The target is a phosphoglycerate mutase family protein from Paenibacillus.

Target sequence: MKIGLVRHFKVAYEPNHRWMTSEQFNQWVERYDLSDICVSAFLDGDVKWDVCLCSDLYRAAKTAEIIYKGPVIKTAQLREIGMSWTSQSKLRLHYYVWQMMARLAWYFSHPSQEESRRETVLRARQFIDRIEETYHQSNVLIVSHGAFMKCLTQELLRRGYKGKRPYKPENGKLYAYVKTN

Starting binder: GEESEEEAEDRRVWNEMMAVLNDPEKKKKIWRGLMKYMRRQHDGGKNPADRLDPEEERLLQGYMKMHRELLGP

Every structure and binding outcome described here is a computational prediction, not a measurement.

Problem: The first variant combines Q41N and R68Q. The binder's Gln41, in helix 2, rests against target Trp19, while its Arg68, in helix 3, has no stable partner. What happens when both are shortened?

Solution: Predicted affinity decreases, and the binder cannot be placed reliably. Neither mutation can be blamed individually, and the starting design remains the baseline.

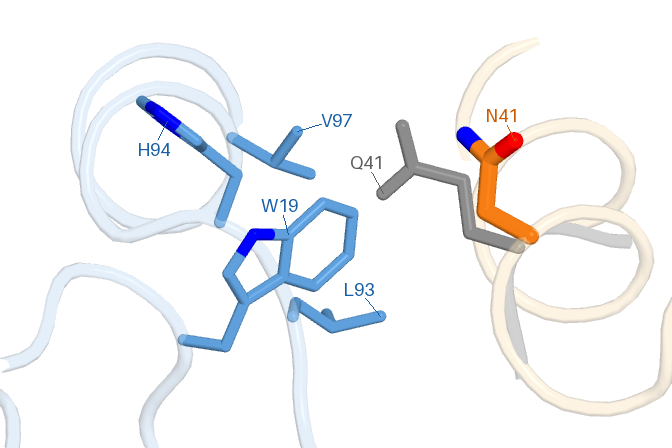
Q41N, with the old side chain gray, the new one orange, and target Trp19, Leu93, His94 and Val97 blue. Here and below, any dashes link polar atoms that lie close in one sampled model; the description keeps to bonds found in a majority of the models.

Problem: Binder Glu69, in helix 3, only grazes target Lys168. How does E69L fare?

Solution: The modelled interface improves, and E69L joins the baseline. Leu69 lies against target Lys168, binder Met18 gains target Tyr107, and binder Leu70 moves from Lys168 to target Arg103. The benefit may come from these shifts or from losing the carboxylate, and need not depend on leucine itself.

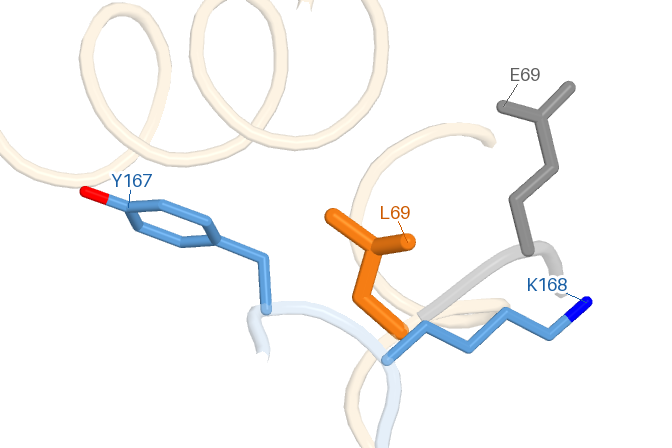
E69L beside target Tyr167 and Lys168.

Problem: His67, in the binder's helix 3, contacts target Gln99, Met100 and Arg103. What does H67N do?

Solution: The variant is predicted to bind more weakly. Asparagine keeps only Met100, suggesting that the larger ring is needed to span this patch.

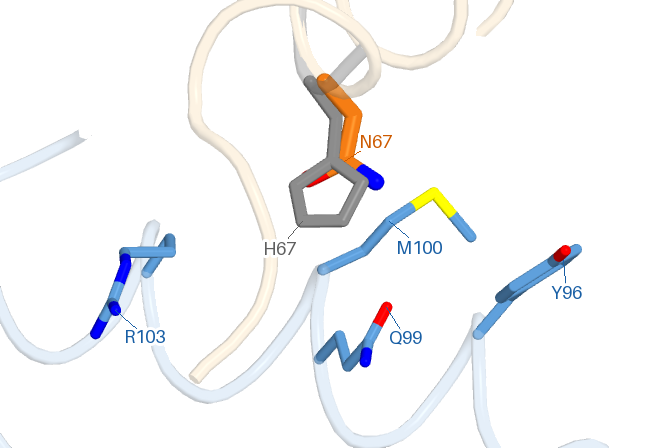
H67N with target Tyr96, Gln99, Met100 and Arg103.

Problem: I30W enlarges binder Ile30, which meets target Leu104 from helix 2. What follows?

Solution: This is a predicted loss. Trp30 still meets Leu104, but although some contacts appear elsewhere, the binder's helix 1 loses several, including the hydrogen bond from Asn22 to target Tyr107. The bulky ring probably shifts the binder.

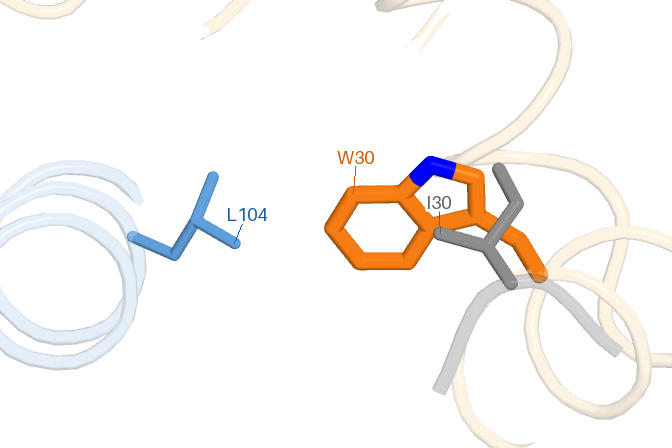
I30W next to target Leu104.

Problem: Gly72, in the binder's terminal loop, brushes target Glu80, Met83, Gln99 and Arg103. What comes of adding a side chain with G72L?

Solution: The modelled interface deteriorates. Leucine makes only glancing contacts, and neighbouring Leu71 loses target Arg7 and Lys168. The tail may need glycine's small size or flexibility.

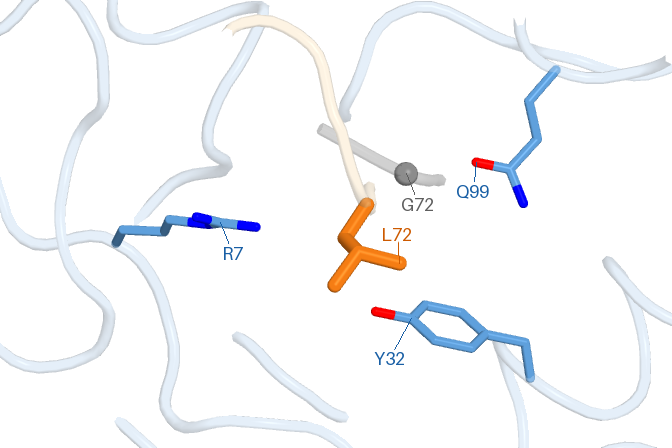
G72L among target Arg7, Tyr32 and Gln99.

Problem: Binder Tyr63, in helix 3, lies against target Met100 and Leu104 and hydrogen-bonds to their backbone. Y63F removes its hydroxyl. Does that matter?

Solution: Predicted affinity decreases sharply, and no dependable binding arrangement emerges. Phenylalanine cannot make those hydrogen bonds, which probably anchor helix 3.

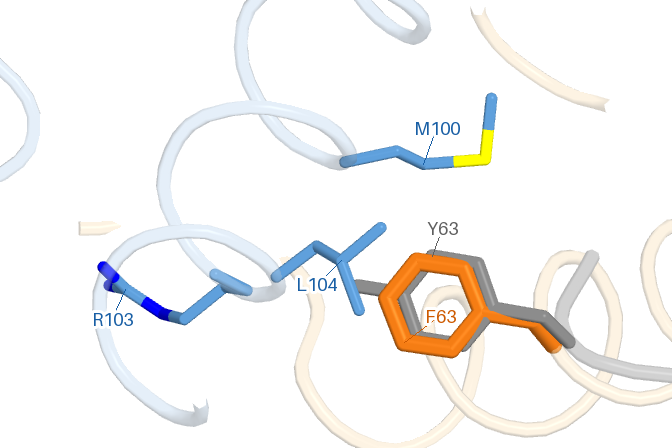
Y63F with target Met100, Arg103 and Leu104.

Problem: M64G strips the side chain from binder Met64, another helix 3 partner of target Met100. What is the effect?

Solution: Predicted binding is about the same, and the baseline keeps Met64. Glycine hardly reaches Met100, so this contact seems dispensable, or is offset by rearrangements elsewhere.

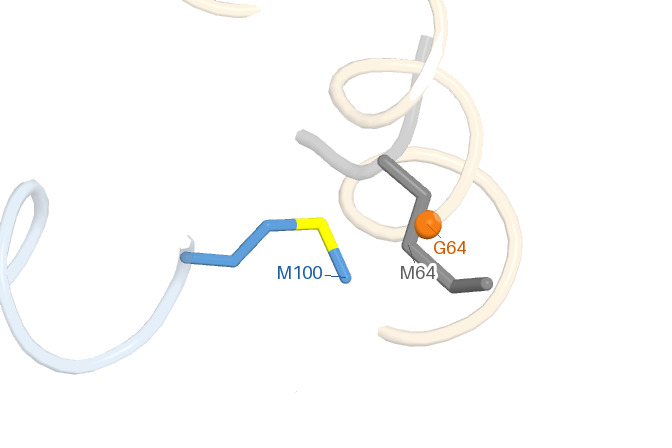
M64G beside target Met100.

Problem: In helix 1, binder Trp14 touches target Lys150 and Tyr167. How does the smaller aromatic of W14Y compare?

Solution: The variant is a poorer predicted binder. Tyr14 retains only Tyr167, and the binder's Leu70, Leu71 and Pro73 each lose a contact too. Those distant changes may matter more than the local one.

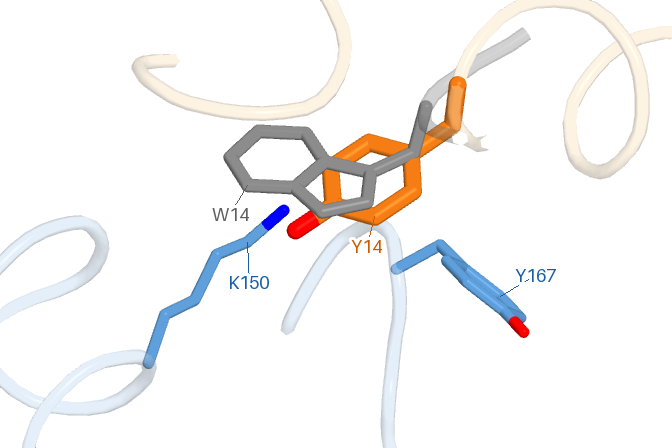
W14Y with target Lys150 and Tyr167.

Problem: Binder Met38, in helix 2, sits against the hydrophobic target residues Leu91, Leu93 and Met101. What does trimming it with M38A do?

Solution: The variant is predicted to bind much more tightly and becomes the baseline. Ala38 touches only Leu93, but binder Gln41 gains a hydrogen bond to the backbone of target His94. A small side chain plausibly lets the helix settle closer to this target loop.

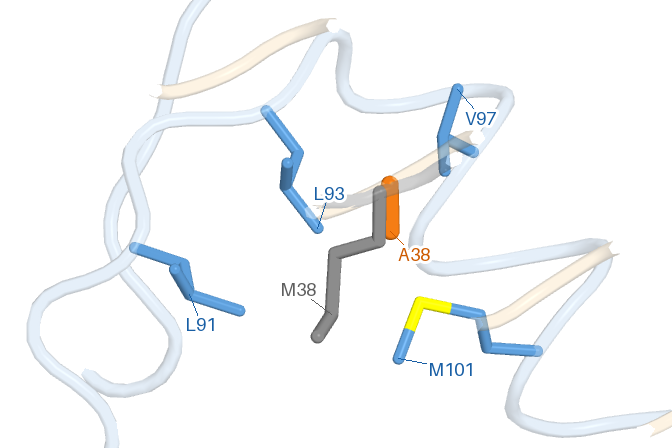
M38A among target Leu91, Leu93, Val97 and Met101.

Problem: On this baseline, binder Trp14 still contacts target Lys150 and Tyr167. What about W14H?

Solution: Predicted affinity is essentially unchanged, and Trp14 stays. Like tyrosine, histidine keeps only Tyr167, so losing Lys150 is unlikely to explain the W14Y result by itself, though the baselines differ.

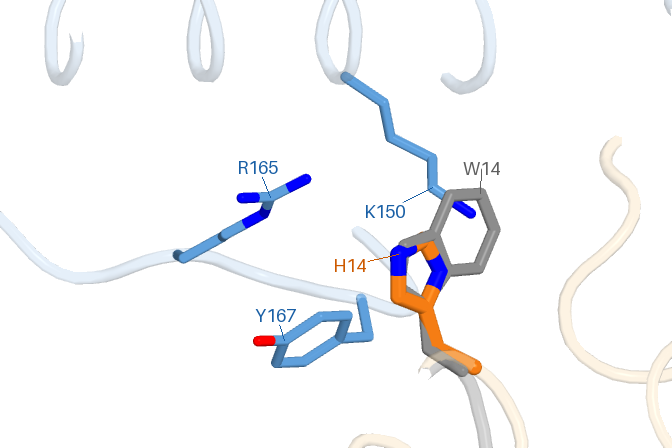
W14H with target Lys150, Arg165 and Tyr167.

Problem: L34R and R68D come together. Binder Leu34, in helix 2, nestles against target Met101 and Leu104, while binder Arg68 skims target Lys168. How does the pair fare?

Solution: The predicted loss is large, and the binder's placement becomes uncertain. A charge forced into the hydrophobic patch around Leu34 is a plausible cause, but the charge reversal at position 68 may contribute.

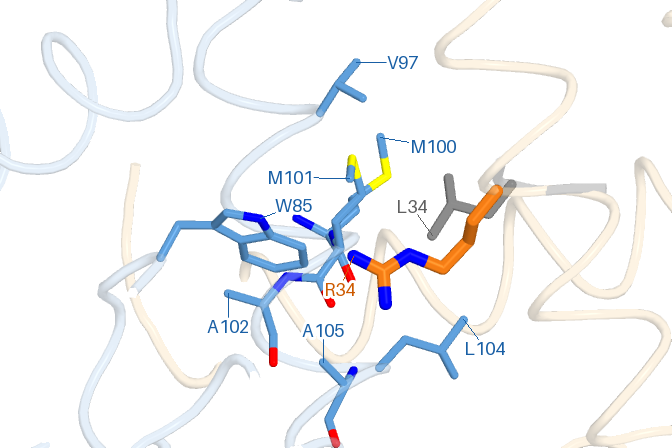
L34R overlaid on the baseline's pose, near target Val97, Met100, Met101 and Leu104.

Problem: Y63F returns, now with Ala38 in the binder. Tyr63 still contacts target Met100 and Leu104 and bonds to their backbone. Does the new setting change the answer?

Solution: Again the variant is predicted to bind far more weakly. This time the ring is seen against both residues without the hydrogen bonds, which points to the hydroxyl as the key feature. Binder Gln41 also loses its bond to target His94.

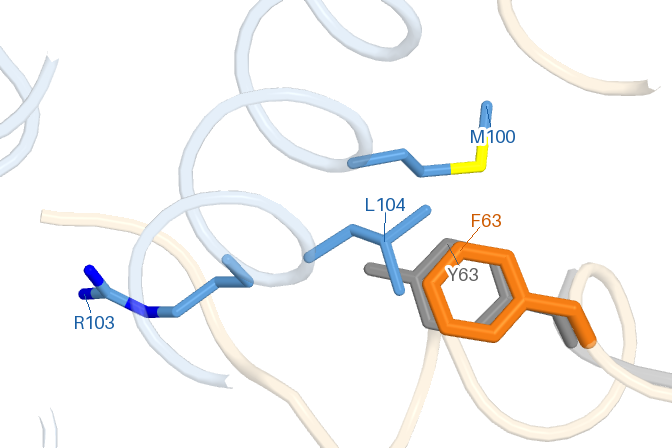
Y63F beside target Met100, Arg103 and Leu104.

Problem: M64K and L69R put two positive charges on the binder's helix 3, where Met64 touches target Met100 and Leu69 touches target Lys168. What results?

Solution: Predicted affinity increases, and both mutations enter the baseline. Lys64 keeps the Met100 contact, while Arg69 scarcely reaches Lys168. Binder Leu70 leaves target Arg103 for Tyr167, and its backbone hydrogen-bonds to target Lys150. That repositioning may explain the gain, but this variant cannot separate the two mutations.

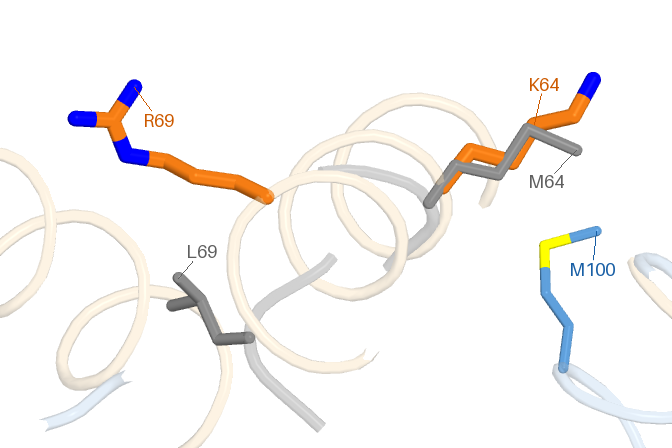
M64K and L69R, with target Met100.

Problem: I30L is paired with the reversion K64M. Binder Ile30 contacts target Leu104, and binder Lys64 contacts target Met100. Where does this lead?

Solution: The modelled interface is about as good as before, and the baseline stands. Both contacts persist, presumably because each replacement offers a similar nonpolar surface.

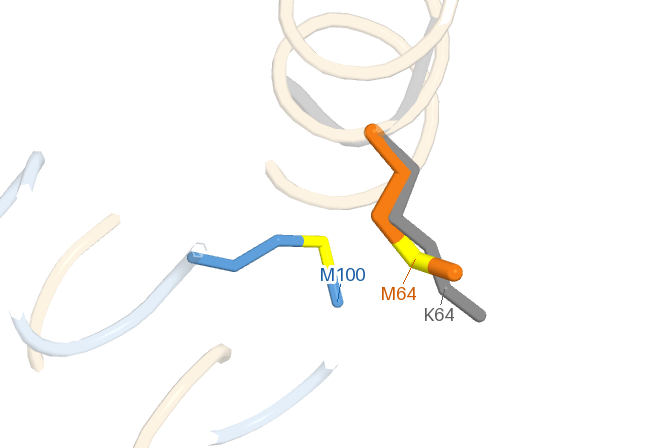
K64M next to target Met100.

Problem: What does I30L do alone, with only the branching of this binder side chain changed beside target Leu104?

Solution: Predicted binding holds level, and Ile30 stays. Leucine reaches Leu104 too. Together with the previous variant, this suggests that position 64 matters little and that the earlier gain owes more to L69R.

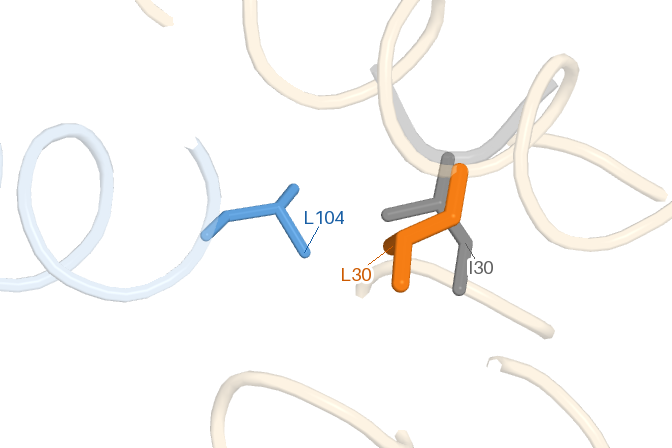
I30L beside target Leu104.

Problem: Binder Arg11, in helix 1, leans on target Tyr167. What does R11K change?

Solution: There is no clear predicted gain or loss, so Arg11 is retained. Lysine also meets Tyr167, and either long, positively charged side chain appears to serve.

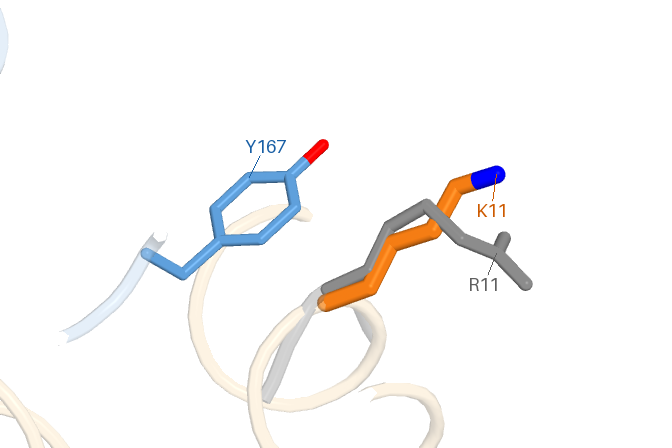
R11K next to target Tyr167.

The best design in the series carries M38A, M64K and E69R, the last by way of leucine. It is a far better predicted binder than the start, with a confidently modelled interface.

Final binder: GEESEEEAEDRRVWNEMMAVLNDPEKKKKIWRGLMKYARRQHDGGKNPADRLDPEEERLLQGYKKMHRRLLGP

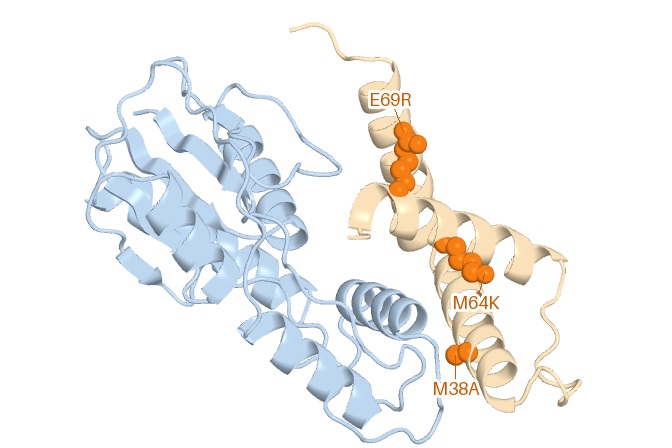
The final complex, with the target pale blue, the binder pale orange and side chains that differ from the start as orange spheres.

The predictions favor a binder that covers the target's helical patch of Met100, Met101, Leu104 and Phe108 with nonpolar side chains, here Ile30, Trp31, Leu34 and the ring of Tyr63. The clearest preferences are for tyrosine at binder position 63, whose hydroxyl bonds to the target backbone, and for a small residue at 38, which seems to let Gln41 reach the backbone of target His94. Histidine is preferred to asparagine at 67. At 69, leucine and probably arginine outperform glutamate, for reasons the direct contacts do not settle.

On the binder's helix 1, target Tyr167 accepts arginine or lysine at 11 and tryptophan or histidine at 14, while tyrosine at 14 fares worse. Binder position 64 is tolerant, and 30 takes isoleucine or leucine. The predictions argue against removing the Tyr63 hydroxyl or adding bulk at 30 or 72, and against the pairs Q41N with R68Q and L34R with R68D, whose individual effects remain unresolved.